# Shaping a minibinder against an FMN reductase-like protein

The target was an NADPH-dependent FMN reductase-like domain-containing protein from Actinomycetes.

Target sequence: MRMLVIIGSPRPHSSTGRLAAACADAVGSTGGEVRSIELARVPRSDLSRLALPERVDAVDAIVLASPVHHSGYSGLLKTALDELPRTGFAGKAVGLVAHGSGPRTGNVVCDQLRTVARSLGGWVVPTQIAACPEDFVVVREGRGSRPAGGTATMPDAALADRIDRFAAELHRCTAMLGLTVGTGAEAGPV

Starting minibinder, 64 residues: SKREELAKKNPYFAFLIEKAEEASDDPNDFSALSDDELEDLFQIFLQNGLDADALAAIREHDRR

Predicted structure:
Amino acid sequence: MRMLVIIGSPRPHSSTGRLAAACADAVGSTGGEVRSIELARVPRSDLSRLALPERVDAVDAIVLASPVHHSGYSGLLKTALDELPRTGFAGKAVGLVAHGSGPRTGNVVCDQLRTVARSLGGWVVPTQIAACPEDFVVVREGRGSRPAGGTATMPDAALADRIDRFAAELHRCTAMLGLTVGTGAEAGPV
Amino acid sequence: SKREELAKKNPYFAFLIEKAEEASDDPNDFSALSDDELEDLFQIFLQNGLDADALAAIREHDRR
């Protein structure tokens, strides 16, 4: 499976980006090739120069990751998705990720993105990842390369289990979609 | 069956399956369902490990 993660935070090194990276790691650990686009690193005048339709067309699965902005997904992500044609996610598995300040706010954003992704022709998996700071635990050094004094944060057990279900659903959905277009074991440019 | 067990605990799923059954004797014929209903059915099937049924929903949607 080839997957594209689109990180819609307007800030680099965001909590949204860290949550999206945890989801990407779960997919990659089960045999996915994952690439990420941080929209914060693209000048807004250059969003159309991303060739986002071509990048989406080259993968089997999409992850949309957004912060919670006024109970909605980010305007930056909306602007980027507006570069896609009506069928921009046709034949793609889609996963939804949102990071907010509270335990419920990310689900509202995921629900809105579900509508958008389905309208683009995507097959959105039922498990969505809505997380907040309380869903993470601080990991102390003692197992390798992290600095002492422990600024590393990892999903707690419940979030990690949910991320594993999310990743498995993306793999299963991609496999099904491969059967509808032919052999489906490989995602090459056409 | 797994569908029957799911229908007992999910009234919306039961409604969707009954709607399909009213239109066809083929348990995999979802042609009577809207695109939104097919997408809902896909999500319910996938969430419950009914992957062959989820694929049938995808195939009906792709035919349109």

The target's site combined a loop spanning G121 to P126, including W123, with the helical residues R114 and R118 and a helical face running from E169 to T180. The binder met it with helix 3 (interface positions 36 to 47) and helix 4 (51 onward). Residues numbered above 100 always belong to the target. All structures and binding effects described here were predicted by computation rather than measured in a laboratory.

## 1. L46M

The swap L46M, in helix 3, was predicted to be helpful and became the running best. Leucine had rested against target V125, P126, E169, R172 and M176. Methionine traded V125 for C173 and kept the backbone hydrogen bond to R172, while binder L55 gained contact with L179. The flexible, unbranched chain may have fitted better between the target's loop and helix.

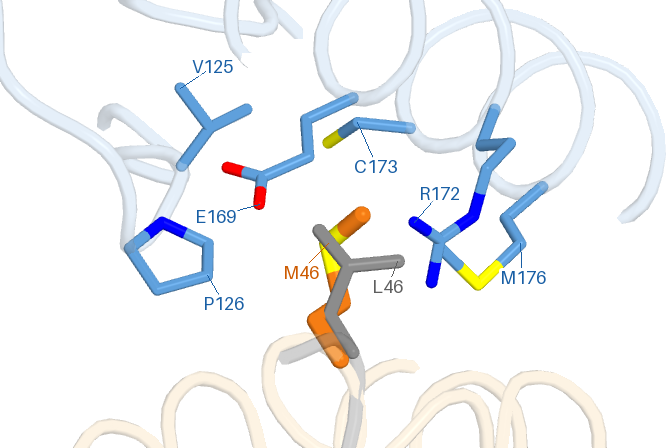
L46M, with the old side chain in gray, the new one in orange, and target V125, P126, E169, R172, C173 and M176 in blue. Only one of the repeated predictions is pictured each time, with dashes for its possible hydrogen bonds; the discussion ignores those that don't recur across predictions.

## 2. E39H

E39H, also in helix 3, was predicted to help and was carried forward. Histidine gave up glutamate's salt bridge to target R118 but still lay against R118 and W123. A flat ring may have suited the planar groups of arginine and tryptophan better than a carboxylate did.

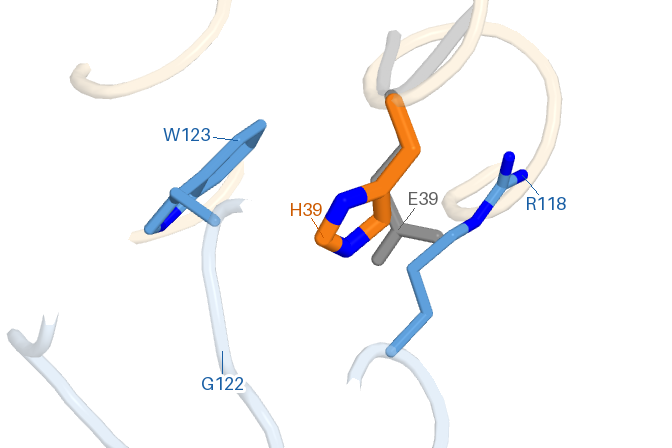
E39H beside target R118, G122 and W123.

## 3. I58A

In helix 4, I58A was predicted to be very harmful and was dropped. Isoleucine had bridged target W123, M176 and L177, whereas alanine reached only W123, probably leaving a hydrophobic gap. Among other shifts, binder D36 lost its hydrogen bond and salt bridge to R118.

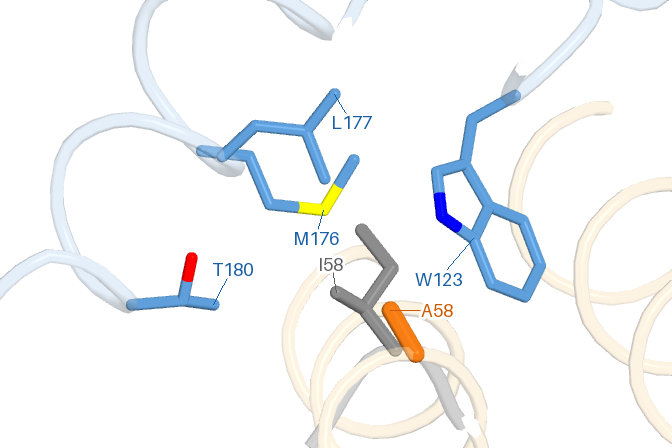
I58A with target W123, M176, L177 and T180.

## 4. D40E, F42Y, Q47N and I58T

Combining D40E, F42Y, Q47N and I58T did severe predicted harm, so the running best stood. Binder E40 kept the salt bridge to R118, N47 stayed against P126, and Y42 added M176. The smaller, more polar T58 lost M176, and D36 again let go of R118. Poorer filling at position 58 was a plausible cause, but no swap was isolated.

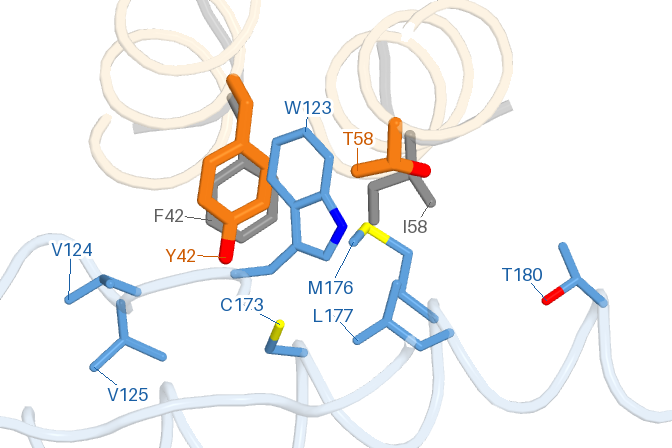
F42Y and I58T among target W123, C173, M176 and L177.

## 5. Q43E, F45S, Q47A and H61V

The design with Q43E, F45S, Q47A and H61V was predicted to be helpful, and all four swaps entered the running best. Binder Q43 had hydrogen-bonded to target R114 and R118, and E43 formed salt bridges with them instead. A47 still touched P126, V61 still touched W123, and position 45 made no lasting contact before or after. Binder I58 also reached T180. Charge pairing offered a likely explanation, although the gain belonged to the group.

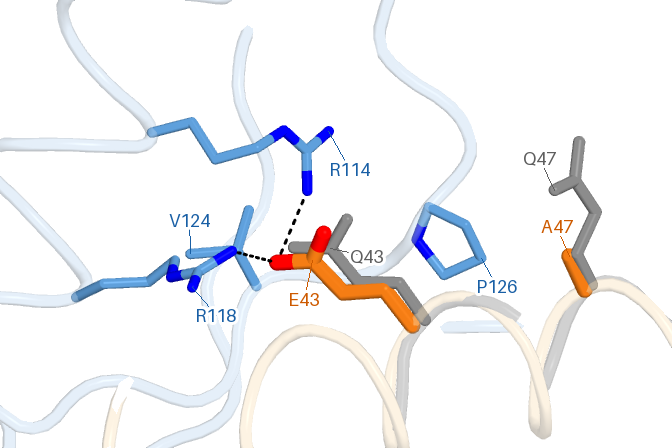
Q43E and Q47A facing target R114, R118, V124 and P126.

## 6. A47R

A47R was predicted to be harmless but brought no clear benefit, so alanine stayed. Either residue touched only target P126, suggesting that the added length and charge found no useful partner.

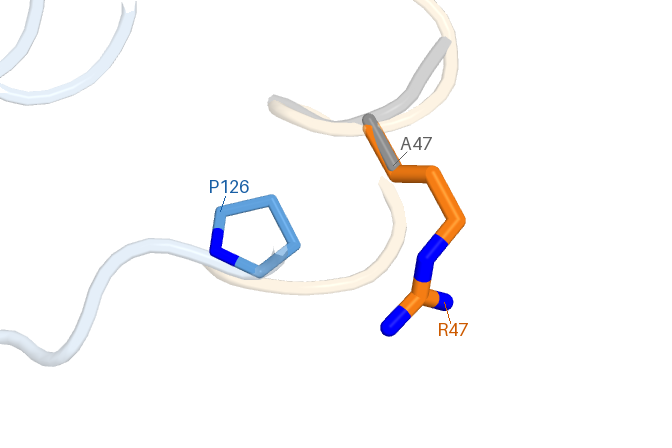
A47R next to target P126.

## 7. F42V

Predictions marked F42V, in helix 3, as strongly harmful, and phenylalanine was retained. Its ring had spanned target W123 and C173, but valine reached only W123. Binder D36 also lost its bonds to R118, and M46 stopped packing against R172. The ring's bulk may have helped seat the whole helix.

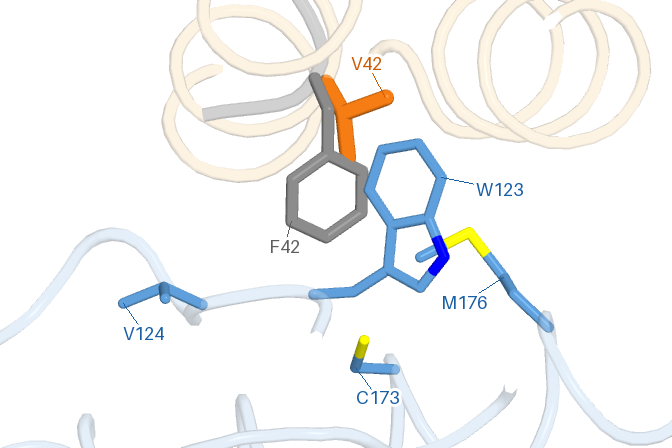
F42V with target W123, V124, C173 and M176.

## 8. D36Q

D36Q had an essentially neutral predicted effect and was not adopted. Glutamine lost the salt bridge to target R118 but kept the backbone hydrogen bond. The charge seemed dispensable, perhaps because binder D40 and E43 already paired with that arginine.

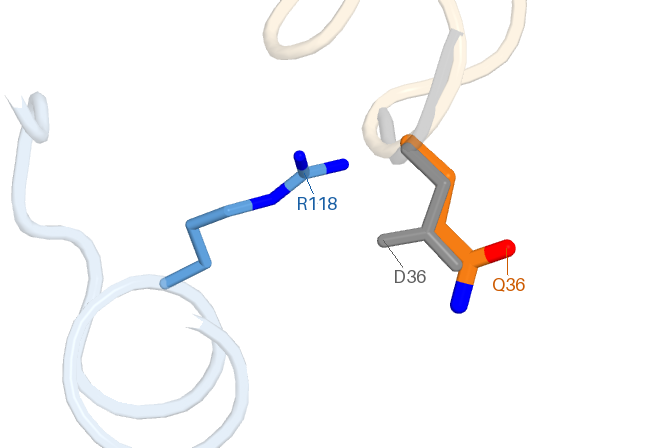
D36Q beside target R118.

## 9. F42P, D51N, L55I and R59G

Together, F42P, D51N, L55I and R59G were predicted to be very harmful and were discarded. The binder could no longer be placed reliably, leaving its new contacts unknown. Previously, F42 had met target W123 and C173, D51 had paired with R172, L55 had covered M176 and L179, and R59 had only grazed L179 and T180. Losing the ring and the acid may have mattered, as may the tendency of proline and glycine to destabilize helices.

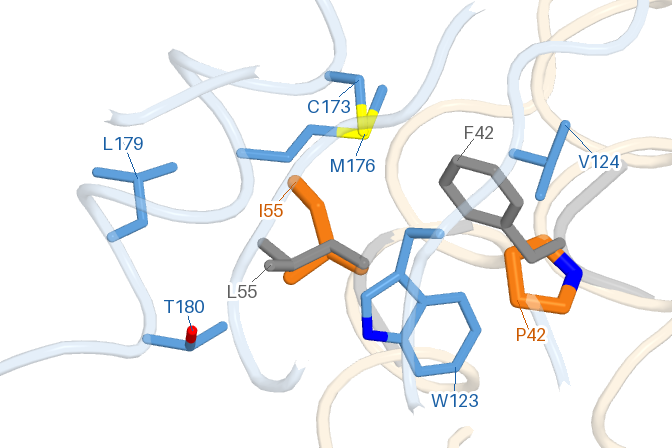
F42P and L55I, laid onto the earlier design's pose, near target W123, C173, M176 and L179.

## 10. D36N, D40Q, A54R and I58V

The set D36N, D40Q, A54R and I58V was also predicted to do great harm and was set aside. No dependable bound arrangement emerged. The swaps neutralized acids that had paired with target R118, put a bulky cation where A54 had met M176, and shortened I58. Weaker charge pairing and poorer hydrophobic fit could each have contributed.

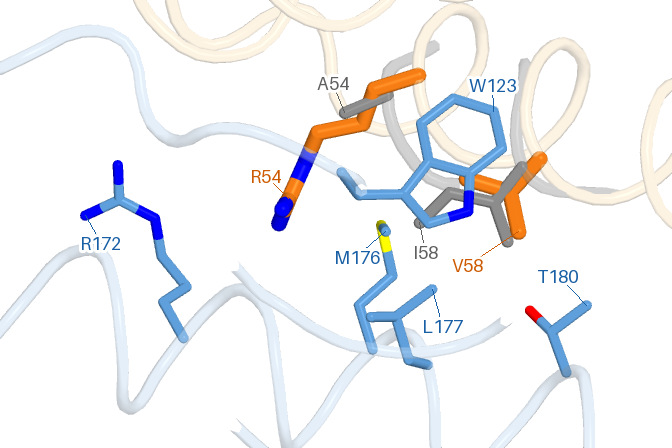
I58V and A54R with target W123, R172, M176, L177 and T180.

## 11. E43P

E43P was predicted to be harmful, so glutamate remained. Proline touched target P126 but gave up the salt bridges to R114 and R118. The cost could have reflected the missing charge, strain in helix 3, or both.

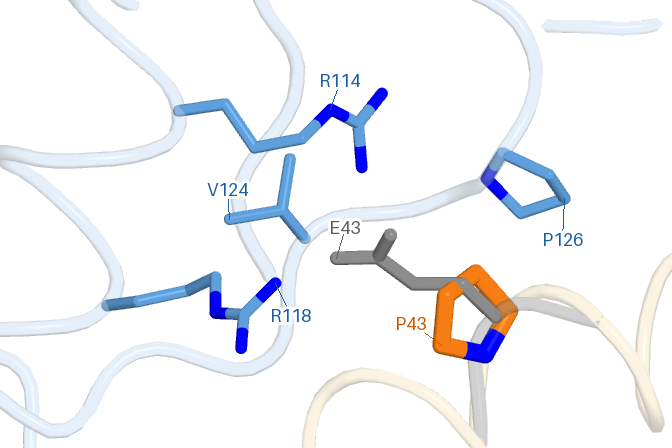
E43P near target R114, R118, V124 and P126.

## 12. D36F, F42Y, M46F and I58V

With D36F, F42Y, M46F and I58V, the predicted effect was harmful and the running best held. Binder Y42 added contact with target V124 and M176 and a hydrogen bond to the V124 backbone, while F46 touched E169 in place of V125, which methionine had by then regained. However, F36 lacked the R118 salt bridge, and V58 lost M176 and T180. The new aromatic contacts apparently did not offset losses elsewhere.

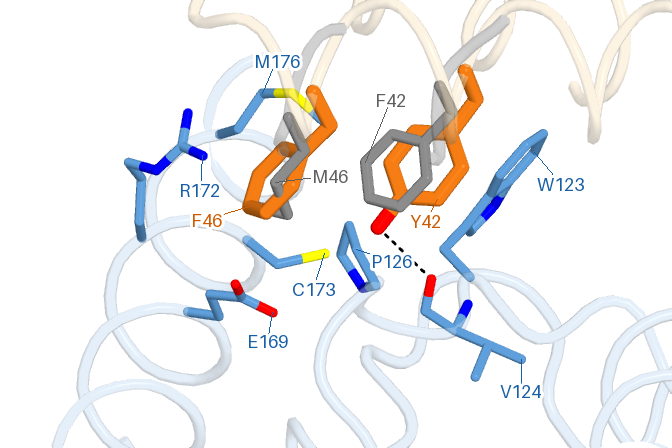
M46F and F42Y against target W123, V124, P126, E169, R172, C173 and M176.

## 13. H39F, F42S, E43N and V61T

Introducing H39F, F42S, E43N and V61T was predicted to be severely harmful, and none was kept. The binder's placement became too uncertain to assign contacts. Its H39, F42 and V61 had all bordered target W123, so small polar residues at 42 and 61 may have uncovered that ring. Asparagine also lacked the charge that E43 had offered R114 and R118.

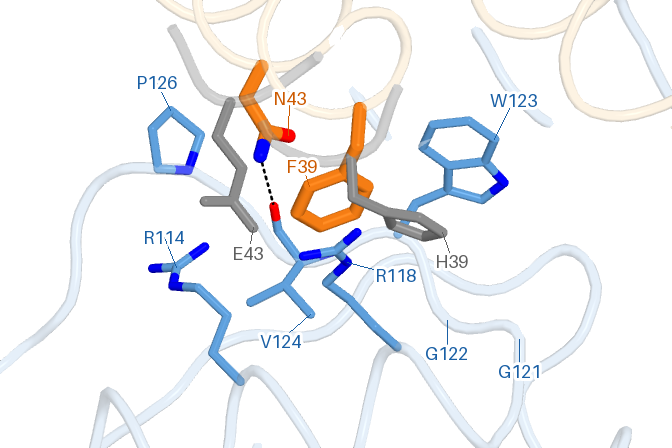
H39F and E43N with target R114, R118, W123 and neighbouring loop residues.

## 14. F42Y, E43D, A47I and L55R

F42Y, E43D, A47I and L55R jointly caused major predicted harm, leaving the running best unchanged. The shorter D43 paired with target R118 but no longer reached R114, and binder I58 lost M176. Y42, I47 and R55 kept their predecessors' partners, though R55 brought a charge beside hydrophobic M176 and L179. These modest contact changes did not fully explain so large a loss.

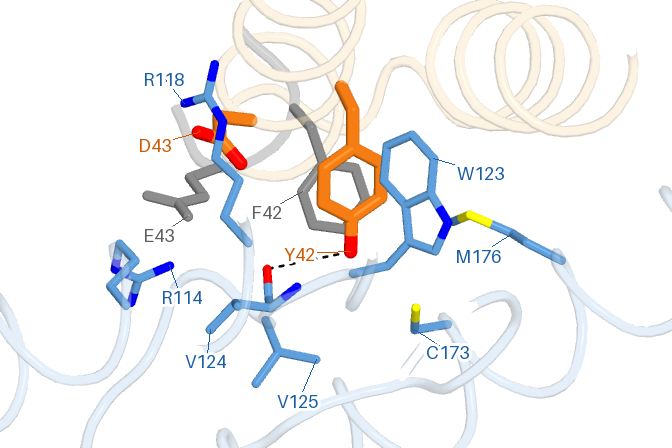
F42Y and E43D among target R114, R118, W123, C173 and M176.

## 15. H39I

H39I was predicted to be harmful, and histidine was kept. Isoleucine still touched target R118 but lost W123, while binder D36 released R118 and E43 stopped packing against R114. A branched aliphatic chain seemed a poor substitute for a flat ring here.

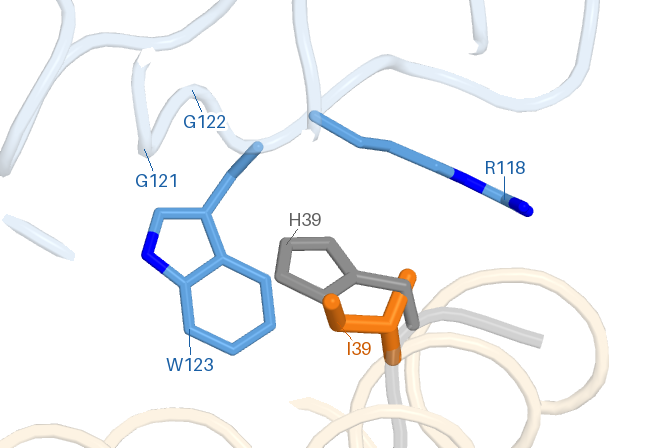
H39I beside target R118, G121, G122 and W123.

## The resulting binder and the target's preferences

The overall best was design 5, which carried L46M, E39H, Q43E, F45S, Q47A and H61V. It was predicted to be far better than the starting binder, and its interface was modelled with confidence.

Final sequence: SKREELAKKNPYFAFLIEKAEEASDDPNDFSALSDDELHDLFEISMANGLDADALAAIREVDRR

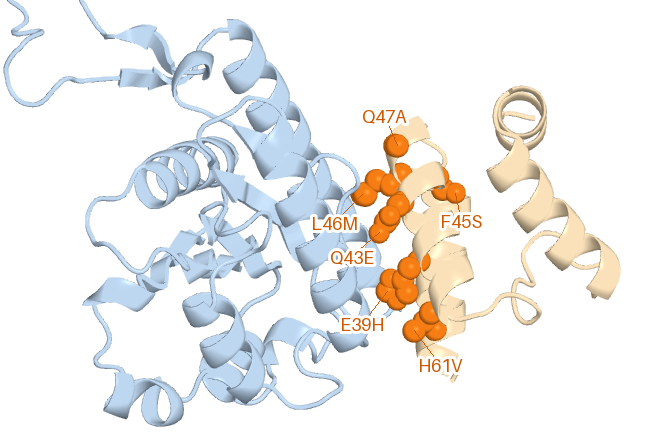
The whole final complex, with the target in pale blue, the binder in pale orange and side chains that differ from the start as orange spheres.

The predictions favored a hydrophobic centre over target W123, C173, M176 and L177, carried by binder F42 and I58, with flexible methionine at 46 and histidine at 39. Around it, the best model paired binder acids with target arginines: E43 with R114 and R118, D40 with R118, and D51 with R172. Evidence for these acids was less direct, since their swaps came in groups or introduced proline. Position 36 tolerated glutamine, and position 47 tolerated arginine.

The predictions argued most clearly against shrinking F42 or I58, and also against isoleucine at 39 and proline at 43. Designs with tyrosine at 42, or arginine at 54 or 55, fared poorly too, although those swaps were never tested alone.